# Designing a nanobody against a bacterial ACT domain protein

The target is a bacterial ACT domain-containing protein, and the binder is a nanobody, a single antibody domain with the binding loops CDR1, CDR2 and CDR3.

Target sequence: MKLKQIVISIENSPTRLYNVIKAMGDAGINLRALNLVDTGAFGQLRLLVSDTAKARRILMEMSIPAFVNEVVATEIPDEPGSLANVMLPLLKAGIRIEFMYAYIGSSAGSAVMIFCFSDNDRAIEVLKENGIRILDATIFDIRE

Starting nanobody: EVQLVESGGGLVQAGGSLRLSCVASGITSSLKNMAWYRQPPGNERDWVATIDDEGTFYADSVKGRFTVSRDNAKNTLYLQMNSLEPEDTATYYCWDHNRMIWGQGTLVTVSS

Predicted starting complex, target first:
């Protein structure tokens, strides 16, 4: 019940970000979720896309190295305090959140968060035990 | 503390070969998403090769001449460089993507 996220390096090159986004669109690839991290010395663009293998192939053809990481998607109520309610059982289990970001999509009273945990398999168990819904690639219409 | 230490650089004549090593120390899990980069004198750091669980990938300028591999029993990443050319002269860096750390670099000089 894990999703495949593409990660690329975007060092000191403002046009690299644009070129990647442009290439994805030109190839008919939808961006389902994204996150840009810039630590000053190094930057990462994290992408959850409609066709992971195709996106990766395009990036490599552009000589832009692309990695694949595993992430967990959770559905949470779009209400005050809901994220804290998801986080509490993870905290109690000693599971850290390495990063997280929101999914791009329509919301019908729910939000979808993408997480990478210190132990994804253990986190999935904890989330399920606490009644938190985990979403898979078929719900997102993602070709992996 | 996690560190990446490259070695195997040096002076070599055009047409020659070198094998670079990158040893990871202070790690508790195997190497996964790894890459080689290089920085020619006075230029930007350029991607060379990537290895992960799905395969190996190369920049066009090194395809067919360079081979990346890893040995998880030794926590070591390798770059086999064949048919070296003067344009391959650079400091070569190991990158561990999951840990977001660089090695210190090893200098490769290819003379004509």
């Amino acid at each position: 019940m894990k999703l495949k996220q593409i990660v690329i390096s975007i060092e000191n090159s403002p046009t690299r970000l644009y070129n990647v986004i442009k290439a994805m669109g030109d190839a008919g690839i939808n961006l389902r979720a994204l996150n840009l991290v810039d630590t000053g010395a190094f930057g990462q663009l994290r992408l959850l896309v409609s066709d992971t293998a195709k996106a990766r192939r395009i990036l490599m053809e552009m000589s832009i190295p692309a990695f694949v990481n595993e992430v967990v998607a959770t559905e949470i109520p779009d209400e005050p305090g809901s994220l804290a309610n998801v986080m509490l059982p993870l905290l109690k289990a000693g599971i850290r959140i390495e990063f997280m970001y929101a999914y791009i999509g329509s919301s019908a009273g729910s939000a979808v968060m993408i997480f990478c945990f210190s132990d994804n398999d253990r986190a999935i168990e904890v989330l399920k035990e606490n009644g938190i819904r985990i979403l898979d690639a078929t719900i997102f219409d993602i070709r992996e | 503390e996690v560190q990446l230490v490259e070695s195997g650089g040096g002076l070599v004549q055009a047409g020659g070969s070198l094998r670079l090593s990158c040893v990871a120390s202070g790690i508790t899990s195997s190497l996964k998403n790894m890459a080689w980069y290089r920085q020619p004198p006075g230029n930007e750091r350029d991607w060379v090769a990537t290895i992960d669980d799905e395969g190996t990938f190369y920049a066009d300028s090194v395809k067919g001449r360079f081979t990346v591999s890893r040995d998880n029993a030794k926590n070591t990443l390798y770059l086999q460089m064949n048919s070296l050319e003067p344009e391959d002269t650079a400091t070569y860096y190991c990158w561990d993507h999951n840990r977001m750390i660089w090695g210190q670099g090893t200098l490769v000089t290819v003379s004509s």

The site spans strands of the target, including V7 to S9 and F67 to E70, along with the loop from S63 to A66 and the helical residues R56 and M60. Numbering runs sequentially along each chain, with no antibody scheme applied.

All structures and outcomes here come from computed models of the interface, and none is measured. Replacements are always in the nanobody, and each mutant is compared with the parent sequence, meaning the best design so far. The starting nanobody cannot be placed on the target with confidence.

## T50R

Problem: Does T50R, in CDR2, compromise recognition of the target?

Solution: Yes, predicted recognition is compromised. A small polar side chain becomes long and positively charged. Neither version has a reliable pose, so contacts cannot explain the decline, and the parent sequence stays.

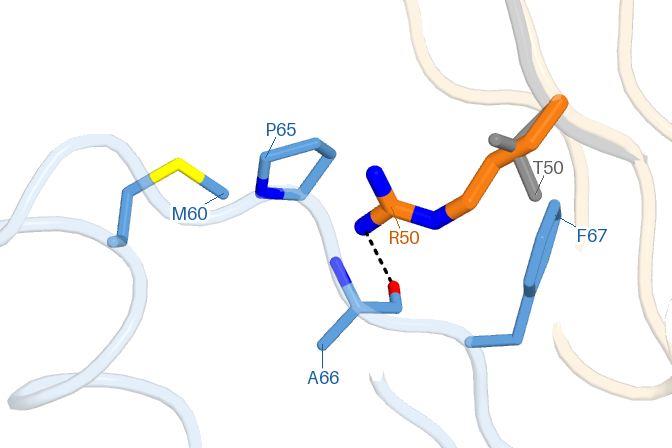
T50R near target M60, P65, A66 and F67, with the old binder laid onto the new pose, the old side chain gray, the new one orange and target residues blue. Throughout, dashed lines are the polar contacts of just the one model drawn; the text goes by what most predictions agree on, which may be fewer bonds.

## N98D

Problem: Compared with the parent sequence, does the N98D mutant have improved binding?

Solution: No, predicted binding is on a par. This CDR3 replacement adds a negative charge with little change in shape. The placement remains uncertain, and N98D is not kept.

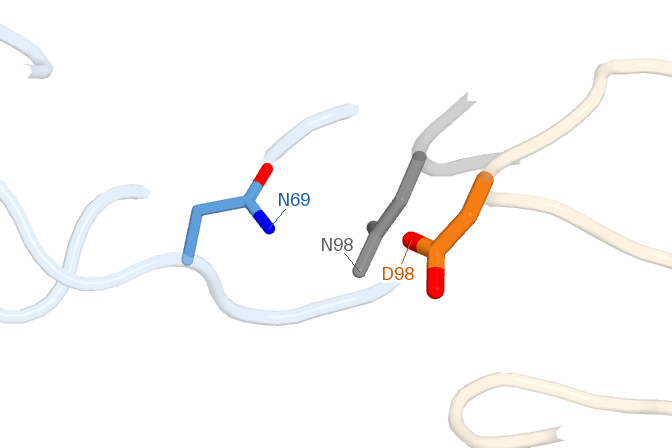
N98D beside target N69.

## E54Q and F57L

Problem: Can E54Q with F57L be regarded as beneficial for engagement of the target?

Solution: No, the pair is predicted to be detrimental. CDR2 loses a negative charge and an aromatic ring. With no dependable pose, neither loss can be tied to a contact, and both replacements are dropped.

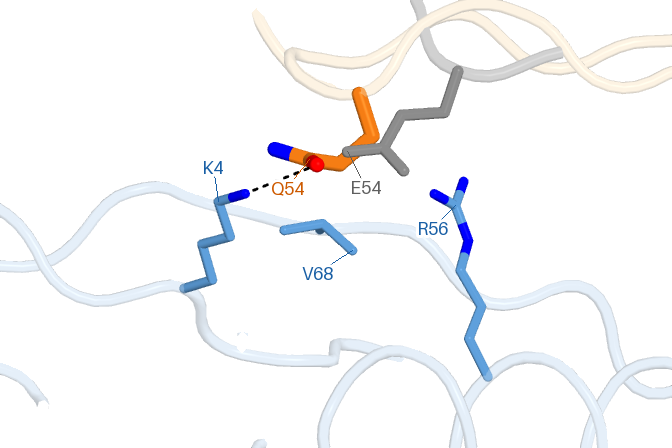
E54Q with target K4, R56 and V68.

## G55E and H97L

Problem: Do G55E and H97L together compromise recognition?

Solution: Yes, recognition suffers in the model. G55E puts a charge in place of a flexible CDR2 glycine, while H97L makes a CDR3 position aliphatic. The complex is still unsettled and either could be responsible, so the parent sequence stands.

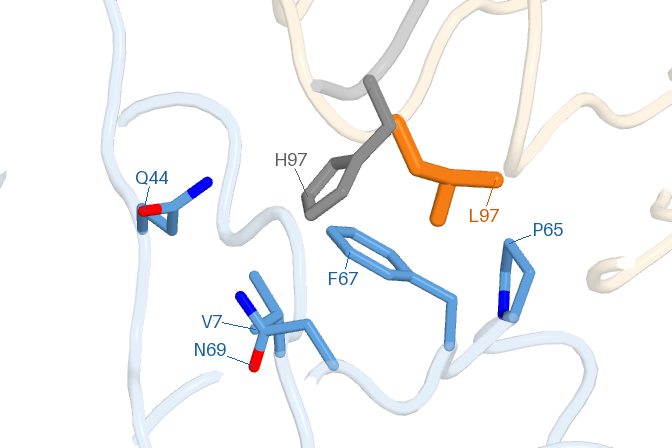
H97L with target V7, Q44, P65, F67 and N69.

## W95Y

Problem: Does the W95Y mutant bind better than the parent sequence?

Solution: No, predicted binding declines. Tyrosine offers CDR3 a smaller aromatic surface than tryptophan, but there are no trustworthy contacts to show whether that is the cause. W95 stays.

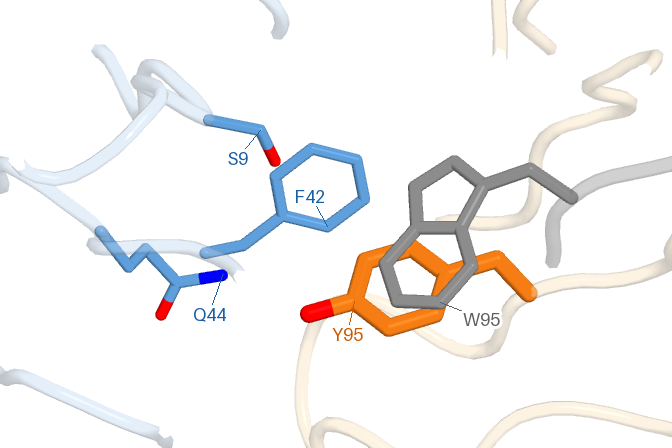
W95Y with target S9, F42 and Q44.

## H97F

Problem: Is H97F beneficial for engagement of the target?

Solution: Yes, it is predicted to be beneficial. The nanobody now adopts a confident pose, in which F97 of CDR3 rests against target V7, I8, S9, Q44 and F67. Phenylalanine is more hydrophobic than histidine, which plausibly suits the nonpolar parts of this strand surface. This mutant becomes the parent sequence.

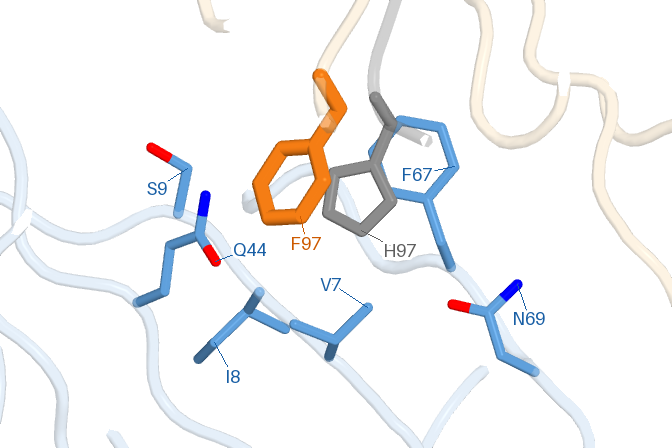
H97F with target V7, I8, S9, Q44, F67 and N69.

## K32R

Problem: Does K32R, in CDR1, compromise recognition?

Solution: No, predicted recognition is essentially unaffected. The lysine only grazes target N69 and C116, whereas the arginine forms a salt bridge with target E98. Pairing charges costs both groups some contact with water, which may offset the gain. K32R is not carried forward here.

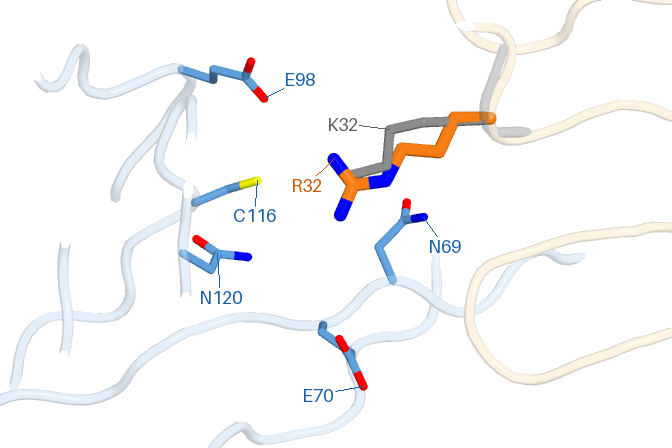
K32R with target N69, E70, E98, C116 and N120.

## K32Y and D53S

Problem: Does the mutant with K32Y and D53S show improved binding?

Solution: No, predicted binding declines sharply. The mutant has no reliable pose. In the parent sequence, D53 of CDR2 makes a backbone-to-backbone hydrogen bond with target V68, lies against N69, and hydrogen bonds to N69 and the E70 backbone, despite sitting near the like charge of E70.

Since K32 makes so little contact, disturbing this network is the likelier cause, although the bulky tyrosine may contribute. Neither replacement is kept.

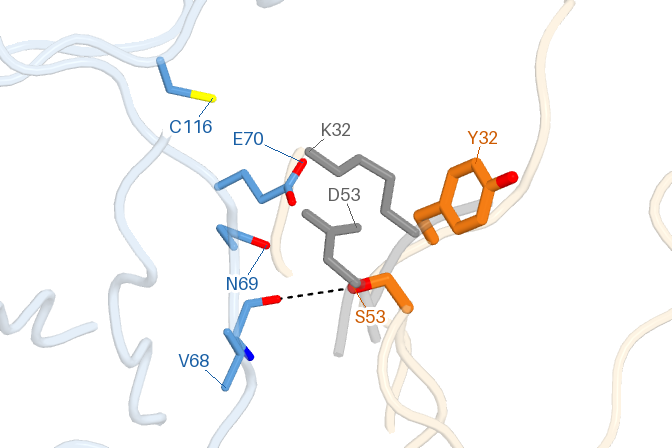
D53S and K32Y with target V68, N69, E70 and C116.

## E54F and F97N

Problem: Can E54F with F97N be regarded as beneficial for engagement?

Solution: Yes, the model finds the pair beneficial. In CDR2, E54 forms salt bridges with target K4 and R56 and touches V68. F54 gives up those bridges and lies against K4, V68 and E70. In CDR3, N97 covers less surface than F97, but keeps contact with target F67 and adds a hydrogen bond to S9.

Nearby, binder M100 gains contact with S9 and binder D52 loses F67, while binder D53 loses its backbone bond to V68 and its packing on N69. The ring at 54 may profit from the nonpolar stems of the charged side chains around it, but the credit cannot be divided. Both replacements enter the parent sequence.

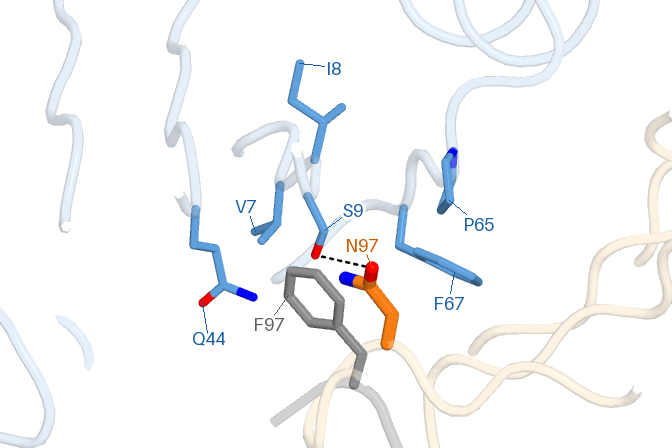
F97N with target V7, I8, S9, Q44, P65 and F67.

## D52M, W95Y and N97Q

Problem: Do D52M, W95Y and N97Q compromise recognition?

Solution: Yes, predicted recognition is severely compromised. No confident placement remains. In the parent sequence, D52 forms a salt bridge with target R56 and a hydrogen bond to the V68 backbone, and methionine's side chain can supply neither. W95Y shrinks a ring that touches target S9, P65 and F67, and N97Q lengthens the side chain bonded to S9. Any of these could matter, and all are discarded.

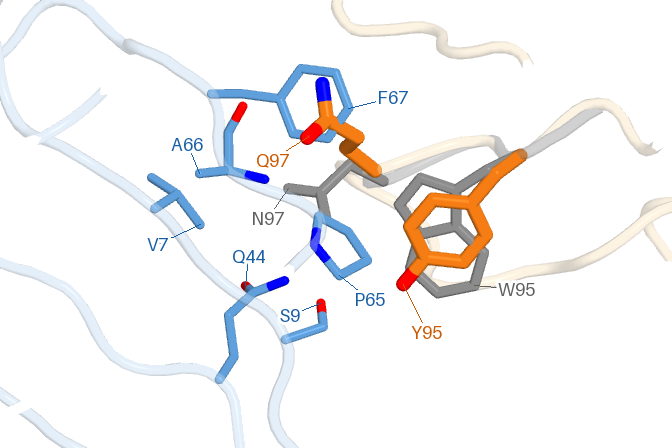
N97Q and W95Y, laid onto the earlier design's pose, with target V7, S9, Q44, P65, A66 and F67.

## D52F, W95V and M100F

Problem: Does the D52F, W95V and M100F mutant improve on the binding of the parent sequence?

Solution: No, predicted binding falls steeply. The pose is no longer dependable. D52F removes the charge that pairs with target R56, W95V removes a broad aromatic surface, and M100F puts a rigid ring where flexible methionine fits against target S9, T39 and F42. Both mutants lacking D52 also alter W95, so the two positions cannot be judged separately. The parent sequence is retained.

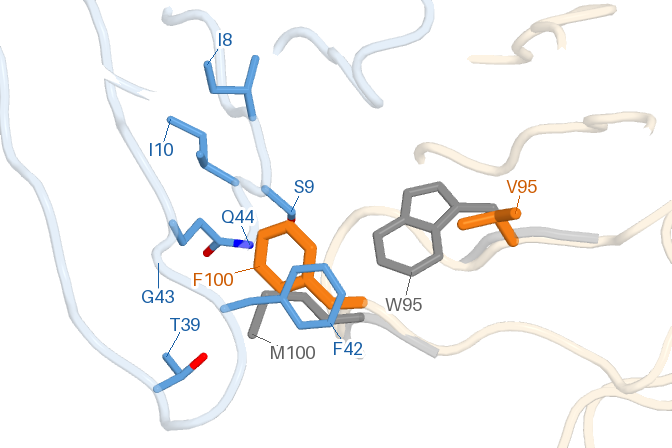
M100F and W95V, laid onto the earlier design's pose, with target I8, S9, I10, T39, F42, G43 and Q44.

## T50D, F57L and N97I

Problem: Are T50D, F57L and N97I beneficial for engagement?

Solution: No, together they are predicted to be highly detrimental. The nanobody loses its settled position. T50 sits against target M60 and F67, a hydrophobic patch likely to disfavor aspartate's charge, which would also fit the earlier decline with arginine. F57L alters a contact with target R56 and M60, and isoleucine at 97 has no side-chain group to bond with S9. None is kept.

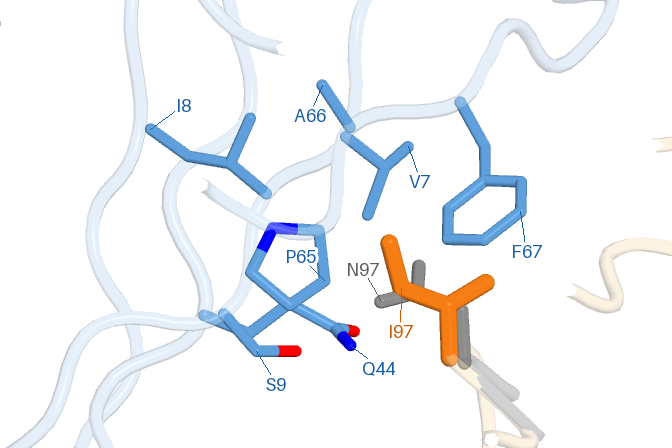
N97I, laid onto the earlier design's pose, with target V7, I8, S9, Q44, P65, A66 and F67.

## K32R, T50F and F57A

Problem: Do K32R, T50F and F57A compromise recognition?

Solution: No, predicted recognition improves. F50 keeps threonine's contacts with target M60 and F67 and extends to P65 and A66. A57 only brushes M60, where F57 lies against R56 and M60. R32 reaches target N69 and forms a salt bridge with E98, while the lysine has no steady partner.

The framework also joins in, with binder D46 hydrogen bonding to target S63 and binder W47 meeting P65. Binder D52 regains F67, although W95 leaves P65 and F67, and M100 leaves S9.

K32R alone makes little difference in an earlier parent, so fuller coverage of the hydrophobic patch is a reasonable explanation, perhaps with alanine making room. The three become part of the parent sequence together.

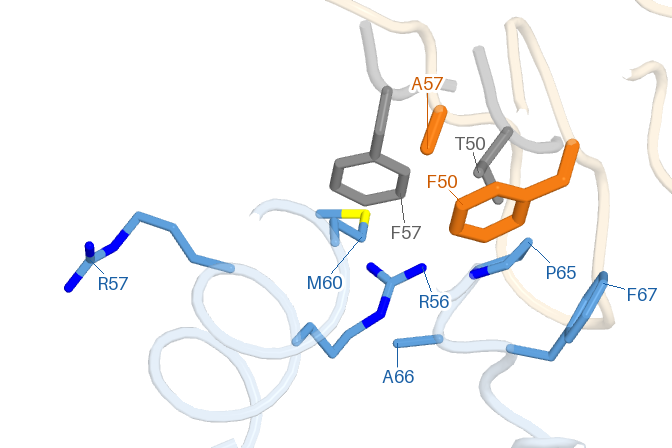
T50F and F57A with target R56, R57, M60, P65, A66 and F67.

## S30G and D53N

Problem: Compared with the parent sequence, does S30G with D53N improve binding?

Solution: No, predicted binding drops greatly. Position 30 in CDR1 has no steady contact in either version. D53, which in this parent again has its full network with target V68, N69 and E70, gives way to an asparagine that holds none of it. Binder Y37, D46 and D52 lose contacts too, and new ones with target S63 and Q44 do not make up for them.

Asparagine is nearly the same size, so aspartate's charge and hydrogen-bond acceptors probably matter, though glycine could also loosen CDR1. Both replacements are rejected.

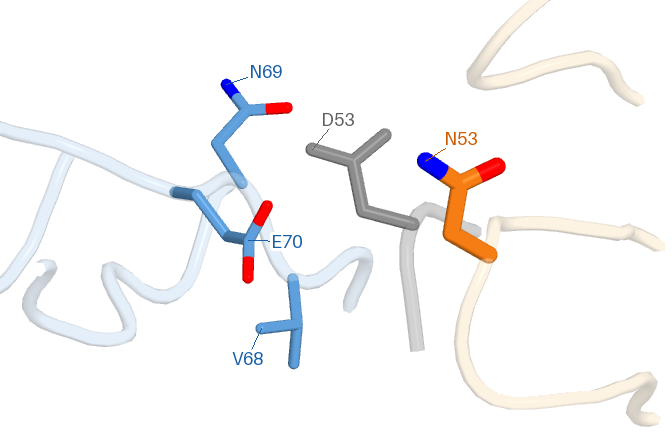
D53N with target V68, N69 and E70.

## F50T, F54D and N97V

Problem: Can F50T, F54D and N97V be regarded as beneficial for engagement?

Solution: No, they are predicted to be strongly detrimental. T50 retains only target F67, losing M60, P65 and A66. D54 forms salt bridges with target K4 and R56 but leaves N69 and E70. V97 touches target V7 and F67 and keeps a backbone bond to Q44, but loses the bond to S9.

The pose shifts, giving CDR1 new contacts with target R96, S118 and N69 while breaking the bridge from binder R32 to target E98. The added salt bridges apparently cannot repay these losses, and the parent sequence stays.

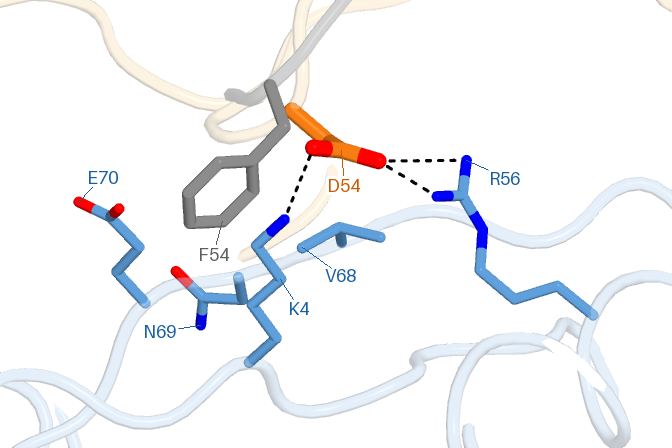
F54D with target K4, R56, V68, N69 and E70.

## The best design

The best design differs from the start by K32R, T50F, E54F, F57A and H97N. It is predicted to bind far better, with moderate confidence in the modelled interface.

Final nanobody: EVQLVESGGGLVQAGGSLRLSCVASGITSSLRNMAWYRQPPGNERDWVAFIDDFGTAYADSVKGRFTVSRDNAKNTLYLQMNSLEPEDTATYYCWDNNRMIWGQGTLVTVSS

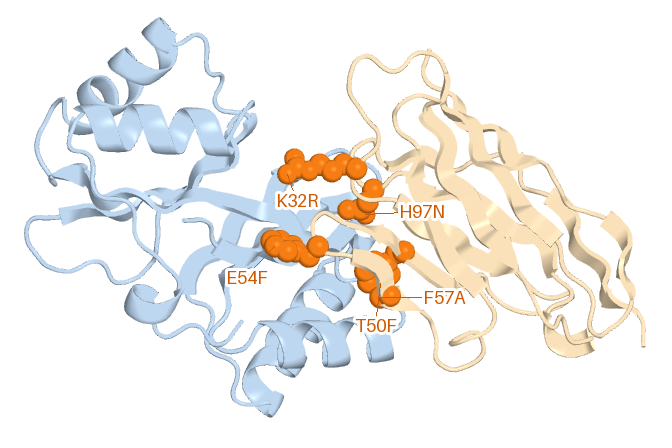
The final complex, with the target pale blue, the binder pale orange and side chains that differ from the start as orange spheres.

## What this target wants

The predictions favor an aromatic side chain at binder position 50, covering target M60, P65, A66 and F67, with framework W47 and Y37 alongside and a small residue at 57. They favor another ring at 54, against target K4 and V68 to E70. Between these, aspartates suit binder positions 52 and 53, the first pairing with target R56 and the second hydrogen bonding along V68 to E70.

In CDR3, position 97 accommodates phenylalanine for packing or asparagine for bonding to target S9, both touching F67, while W95 and M100 meet target F42 and T39. Arginine at binder position 32 reaches target E98, though it brings no clear gain alone.

The models argue against a charge at 50, a smaller residue at 95, replacing either aspartate, and trading aromatic packing for salt bridges. Most of these preferences rest on combined replacements, so they are less certain for any single position.